Side-chain choices in a minibinder against a DUF3263 protein

The target is a DUF3263 domain-containing protein from Actinomycetes.

Target sequence: MSSASSAEAVTRDEVADAPSDAGELTEQEQQILALERQWWKYAGAKDQAISDQLGISAVSYYQLLNRLIDSEAALAHDPMLVKRLRRQRDARQRARASRR

Starting binder sequence: NEQDERELRRARRLFEEFLRKARRAARRYRRRSRGASARTRRRRLRRVIQFYIQLLHLIFDYHYGTMESPRVKARLRAAVEEAVRQAEALAR

A model of the two together, with the target as the first chain:
């Protein structure tokens, strides 16, 4: 239902079932989050999945993931995963600082 | 075992690729910043290098942190720390 606030408000109201809303996270970004939901026993298996599904190097993958963890769109999409990834990153940074 | 050694070799190649990218970025940044003071160039370069160091730690934590072998994980940690030292040297 549109109220007369703005044109952008109208497009936001056409929500999850509409293709227009799919643009907040790209398909690639959604696949990155999906890969992070999985548990990986071997790094080689994760490397292969990254290559097969995304066609990018592991370095590129982690550059994108690092930005995505700080993204508000990613937080809105999967808040439990993103909060877990942020906690893990913060905890590891804190551990490194206390060792030095 | 052979699986663990394969993972370690793969990780070392990845860290070498990362270092090549960090070196290239440092060189490119120095060329683009020739007009700035040496102090400003060093400060901004250090920020670029810290981004790469953060990325190295992210890779270790999220990509290799689930490996079961404590010995291989310890060797990987040593390799990451060496890569971090090399990256830090780029900002000096």
């Amino acid at each position: 239902m549109s109220s007369a606030s703005s044109a952008e408000a109208v497009t936001r109201d056409e929500v999850a079932d509409a293709p227009s809303d799919a643009g907040e996270l790209t398909e690639q970004e959604q696949q990155i989050l999906a890969l992070e939901r999985q548990w990986w026993k071997y790094a080689g298996a994760k490397d292969q999945a990254i290559s097969d599904q995304l066609g990018i190097s592991a370095v590129s993958y982690y550059q994108l993931l690092n930005r995505l963890i700080d993204s508000e769109a990613a937080l809105a999409h999967d808040p439990m995963l993103v909060k877990r990834l942020r906690r893990q990153r913060d905890a590891r940074q804190r551990a490194r600082a206390s060792r030095r | 075992n052979e699986q663990d050694e394969r993972e370690l070799r793969r990780a070392r190649r990845l860290f070498e690729e990362f270092l090549r990218k960090a070196r290239r970025a440092a060189r490119r940044y120095r060329r683009r910043s020739r007009g700035a003071s040496a102090r400003t160039r060093r400060r901004r370069l250090r920020r670029v290098i810290q981004f790469y160091i953060q990325l190295l730690h992210l890779i270790f934590d999220y990509h290799y942190g689930t490996m079961e072998s404590p010995r291989v994980k310890a060797r990987l940690r040593a390799a990451v720390e060496e890569a971090v030292r090399q990256a830090e040297a780029l900002a000096r």

All structures here are computed models of the complex, and the binding outcomes are predictions drawn from them, not measurements.

The first mutant carries F60→L in the binder's helix 2, where the phenylalanine has no lasting contact with the target. Predicted binding is essentially unaffected. The leucine makes no contact either, although the binder shifts and its E7 reaches target Y42 while its E17 hydrogen-bonds to target S57. The ring seems dispensable, and the starting design remains the running best.

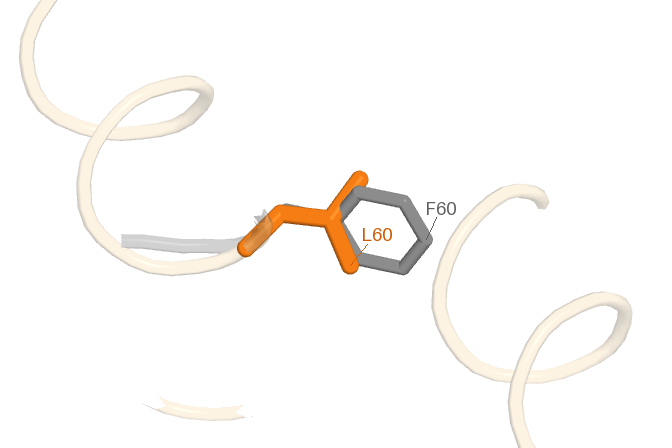
F60→L, with the old side chain gray and the new one orange; target residues, blue in close-ups, are too distant to appear. These views use one predicted model apiece and draw its polar contacts as dashes; only those that persist from model to model count as bonds in the text.

Next comes K21→Y/L58→F/H63→Y. Binder K21 touches target V59, L58 rests on target Y62 and N66, and H63 contacts target K46 while hydrogen-bonding to target A43, D47 and Y62. In this binder, the edits do little to alter predicted binding and are dropped. Y21 keeps V59 and F58 adds target R89, but Y63 retains only A43 and D47. Gains and losses may cancel as the binder repositions.

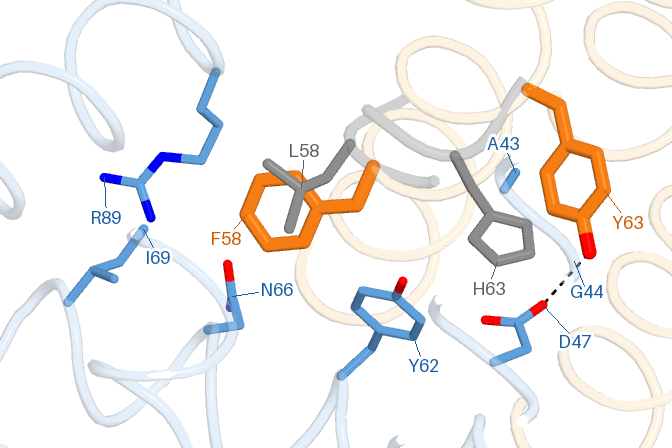
H63→Y and L58→F with target A43, G44, D47, Y62, N66, I69 and R89.

L58→P changes only the helix 2 leucine lying against target Y62 and N66. In this variant, the modelled interaction is greatly weakened, so leucine stays. The binder can no longer be placed reliably on the target. Proline lacks the backbone hydrogen that a helix needs for bonding, so it probably distorts this contact helix.

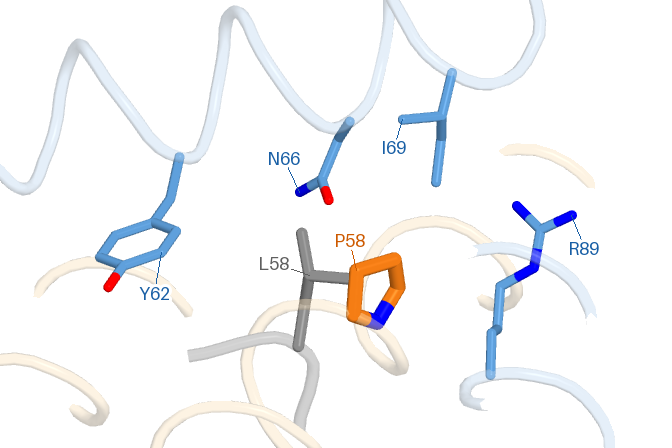
L58→P with target Y62, N66, I69 and R89.

H57→Y replaces a helix 2 histidine that leans on target R96 and hydrogen-bonds to it. With this edit, predicted affinity rises, and the mutant becomes the running best. Tyrosine keeps the packing without the hydrogen bond, and the binder resettles, bringing its F51 against target R67. A broader aromatic face may be a better partner for arginine.

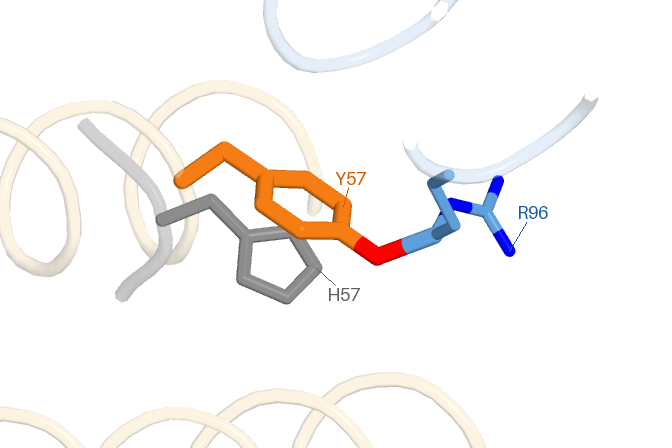
H57→Y with target R96.

F51→Y/L55→N alters neighbouring turns of helix 2, where F51 touches target N66 and R67, and L55 touches target Y62, Q63 and N66. With the pair installed, the design is expected to be an inferior binder and is set aside. Y51 preserves the old contacts, whereas N55 keeps only N66. Losing nonpolar packing at position 55 is a plausible cause, though neither edit is tested alone.

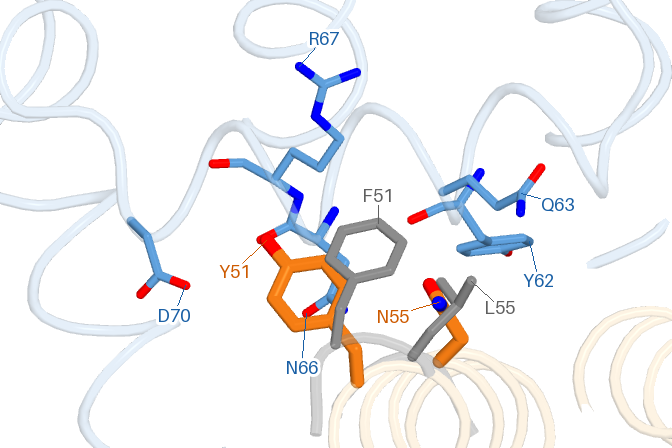
F51→Y/L55→N with target Y62, Q63, N66, R67 and D70.

Q54→D/Y62→T also lies in helix 2. Binder Q54 touches target R89, while binder Y62 hydrogen-bonds to target E36 and K46 and sits against target Y62 and L65. Predicted binding improves, and both edits join the running best. D54 keeps R89 and adds a hydrogen bond to target Q93, while T62 only grazes the target. An acid may suit the nearby arginines, and a smaller residue may relieve crowding, but the two effects cannot be separated.

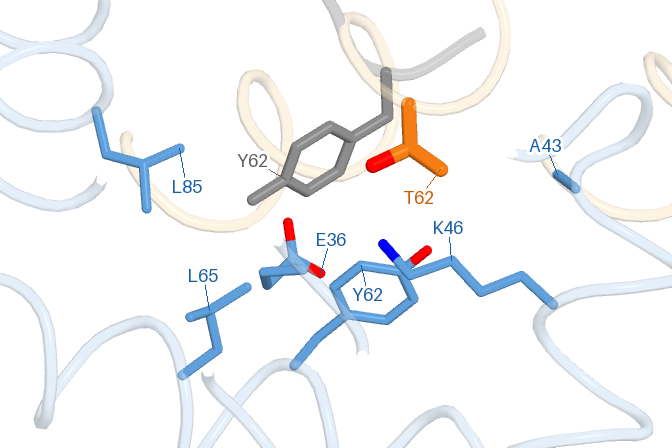
Binder Y62→T with target E36, A43, K46, Y62, L65 and L85.

L55→V shortens the leucine that spans target Y62, Q63 and N66. In this binder, the edit greatly boosts predicted binding and is carried forward. Valine itself touches only N66, but binder Q50 now meets target Q93, and binder T62 hydrogen-bonds to target Y62. A compact, nonpolar side chain may let the rest of the helix seat better.

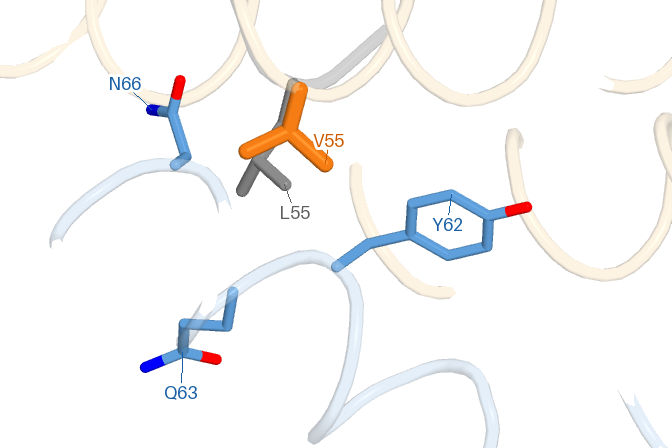
L55→V with target Y62, Q63 and N66.

I49→V trims a helix 2 residue that does not consistently reach the target. In this variant, the computed interaction is preserved. Valine also stays out of the interface, which probably explains the indifference. The running best keeps I49.

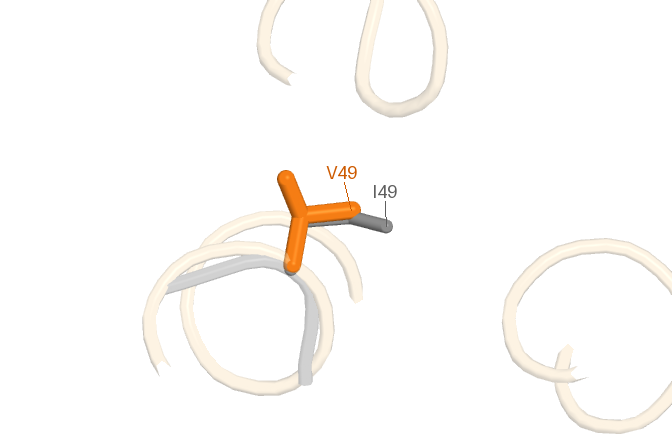
I49→V, with no target residue near enough to draw.

K21→G/F51→L changes the helix 1 lysine on target V59 and the helix 2 ring on target Q63, N66 and R67. With these edits, predicted affinity falls, and neither is kept. G21 loses contact, and L51 merely brushes N66. Either loss of packing could be responsible, and glycine may also loosen helix 1.

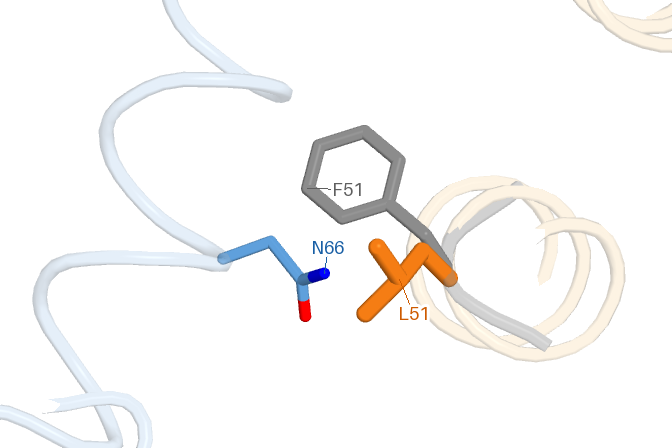
F51→L with target N66.

T62→W replaces the binder threonine that hydrogen-bonds to target Y62. With tryptophan installed, the design is predicted to be a far inferior binder, so threonine stays. W62 reaches target W40, A43 and K46 but gives up the hydrogen bond. Together with the earlier move away from tyrosine, this suggests that the site suits a small polar group better than a bulky ring.

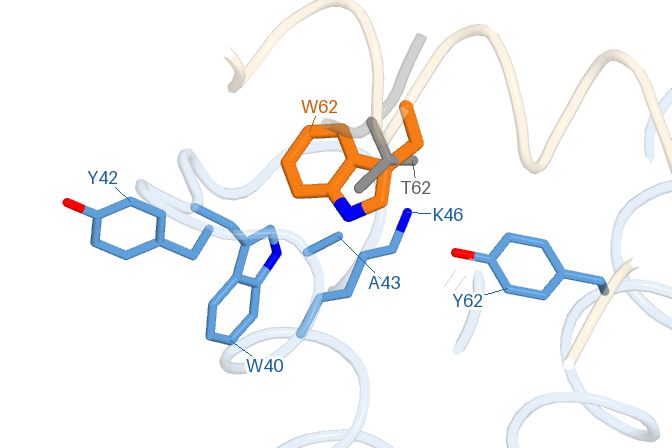
T62→W with target W40, Y42, A43, K46 and Y62.

Q3→W/Q50→H exchanges two glutamines, Q3 in helix 1 against target Y42 and Q50 in helix 2 against target Q93. Modelled binding suffers, and both glutamines are retained. W3 still lies on Y42, while H50 leaves Q93 and only skims target R96. The lost Q93 contact may matter, although a cost from the tryptophan cannot be excluded.

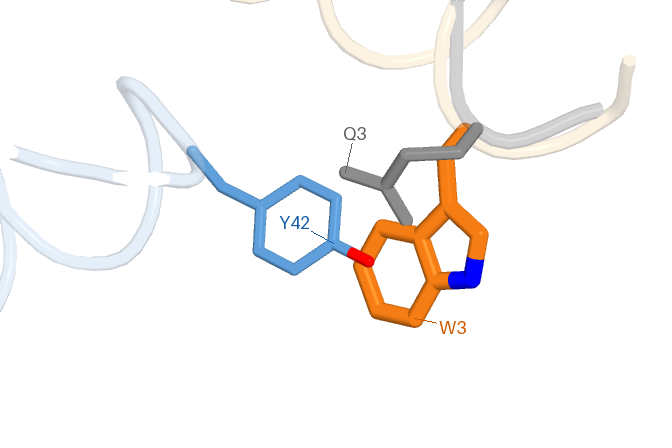
Q3→W with target Y42.

Q50→S/E88→K changes the same glutamine beside target Q93, along with a helix 3 glutamate that forms a salt bridge with target R96. In this binder, the pair sharply reduces predicted binding and is discarded. S50 no longer reaches the target, and K88 puts a positive charge beside R96. Turning attraction into repulsion is a likely cost, possibly compounded by the shorter residue at 50.

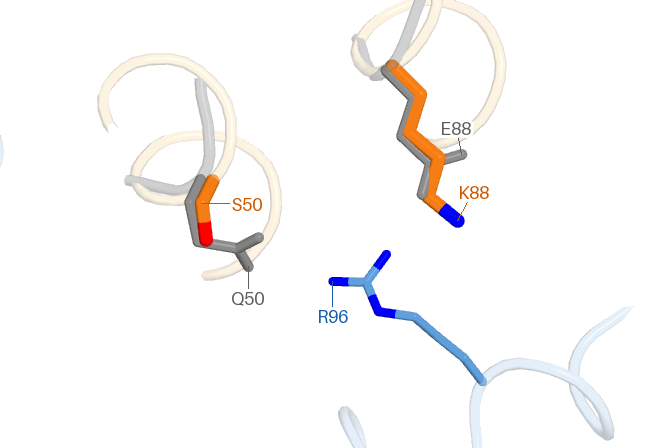
Q50→S/E88→K with target R96.

T66→Y enlarges a helix 2 threonine resting on target loop residues K41 and Y42. In this variant, the predicted interaction is weakened, and the running best is unchanged. Tyrosine touches target W40, Y42 and A43 but leaves K41. The loop may accommodate a small residue more comfortably, though the contacts give no clear explanation.

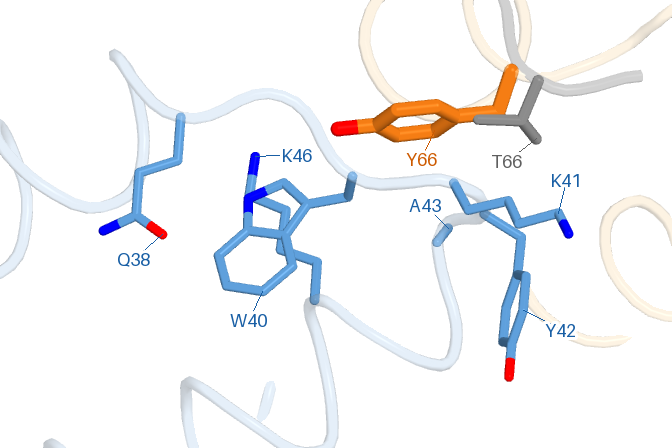
T66→Y with target Q38, W40, K41, Y42, A43 and K46.

F18→V/Y29→T/R46→E spans helices 1 and 2. Binder F18 touches target V59, Y62 and Q63, while binder Y29 and R46 have no regular target partner. With these edits, computed affinity rises, and all three enter the running best. V18 keeps only V59, E46 forms a salt bridge with target R96, and binder V55 and L58 settle onto target Y62. Better charge pairing and closer seating of helix 2 are both plausible, but no single edit can be credited.

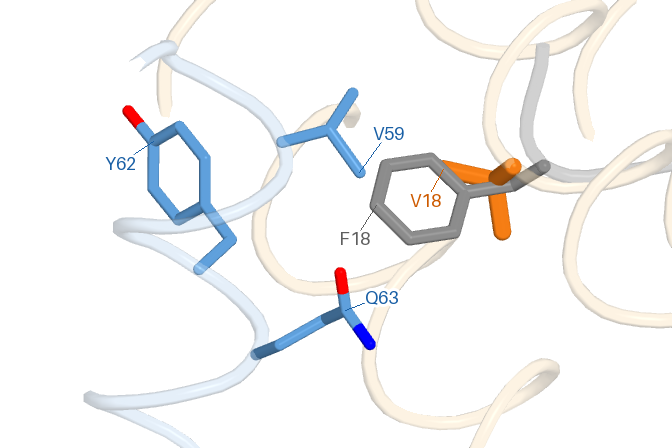
F18→V with target V59, Y62 and Q63.

A25→D/Y57→E replaces a helix 1 alanine outside the interface and the tyrosine now lying against target R92. With both installed, the design is expected to be a poorer binder and is not kept. E57 forms salt bridges with target R92 and R96, and D25 finds no partner, but the binder moves and its Q3 and E7 lose target Y42. The new charge pairs may not repay the lost ring and loop contacts, or aspartate may unsettle helix 1.

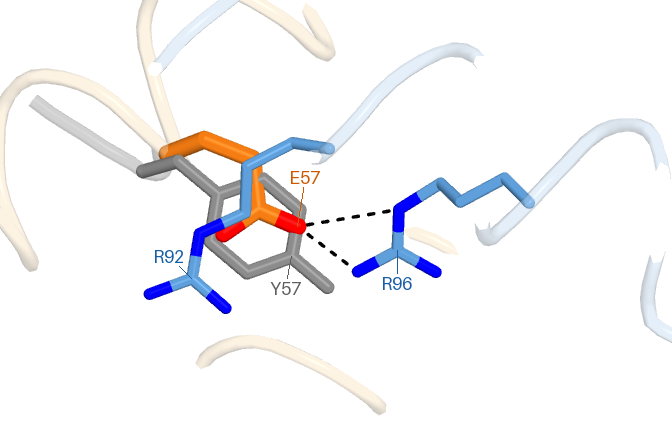
Y57→E with target R92 and R96.

V55→I/H63→E changes the valine on target Y62, Q63 and N66 and the histidine on target A43. Predicted binding suffers, so both edits are dropped. I55 loses target Y62. E63 hydrogen-bonds to that tyrosine and touches target K46, but also approaches the acidic target D47. Repulsion there, or extra bulk at 55, could explain the decline.

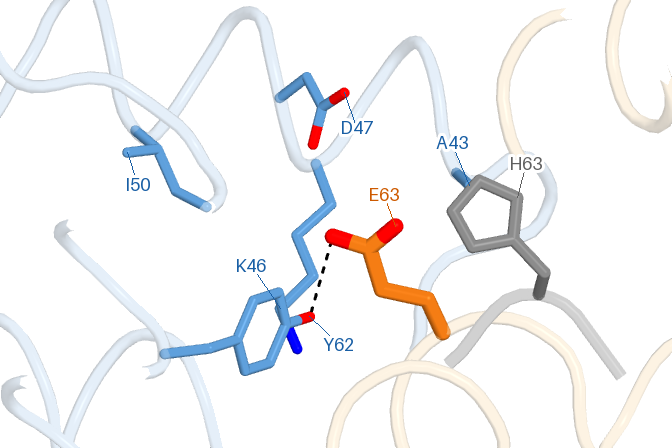
H63→E with target A43, K46, D47, I50 and Y62.

Y52→F removes the hydroxyl from a helix 2 tyrosine that just grazes target Q63. In this binder, the edit does not appreciably alter predicted binding, and tyrosine is retained. The binder shifts so that its F51 and F52 meet target V10, while its E7 loses target Y42 and A43. These changes may offset each other.

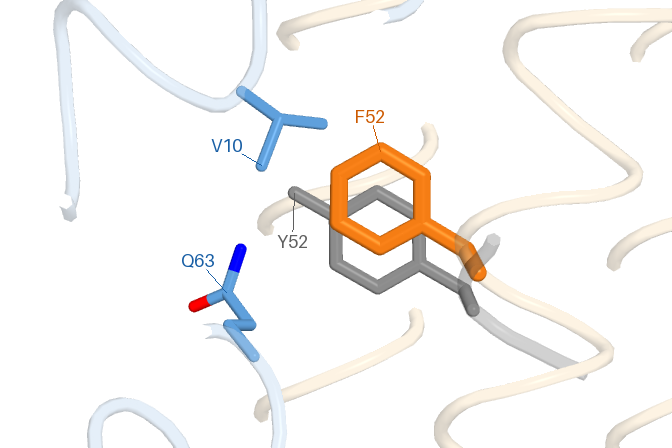
Y52→F with target V10 and Q63.

The best design overall carries F18→V/Y29→T/R46→E/Q54→D/L55→V/H57→Y/Y62→T. It is predicted to bind far better than the starting design, and its interface is modelled with confidence.

Final binder sequence: NEQDERELRRARRLFEEVLRKARRAARRTRRRSRGASARTRRRRLERVIQFYIDVLYLIFDTHYGTMESPRVKARLRAAVEEAVRQAEALAR

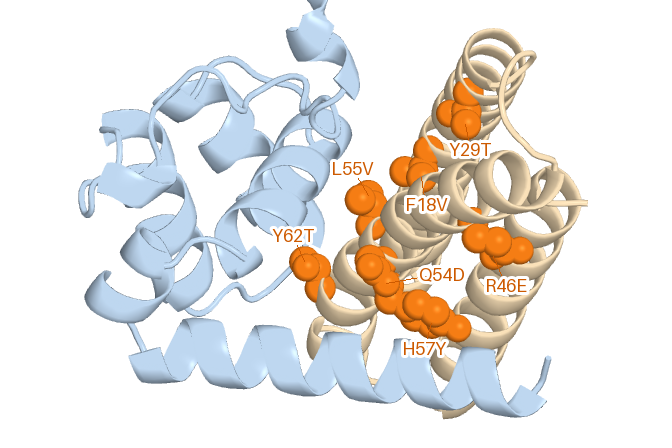
The final complex, with the target pale blue, the binder pale orange and side chains that differ from the start as orange spheres.

The predictions favor a binder whose helix 2 lays nonpolar side chains along the target helix running from Y62 to R67: phenylalanine at 51, a compact valine at 55, and leucine and isoleucine at 58 and 59. Binder L14, V18 and K21 support this patch from helix 1 by covering target V59. Nearby, the models favor a small threonine at binder position 62, hydrogen-bonded to target Y62, while binder Q3, E7, H63 and T66 hold the target stretch from K41 to G44.

Against target R89, R92 and R96, the predictions favor acids combined with an aromatic ring. Binder E46, D54, D61 and E88 supply the negative charge, Y57 supplies the ring, and Q50 reaches target Q93. The single edits argue against proline at binder position 58 and large rings at 62 or 66. Less certainly, because they come from combined edits, the predictions also disfavor a positive charge at 88, an acid at 57 or 63, a polar residue at 55, and shorter side chains at 21, 50 or 51.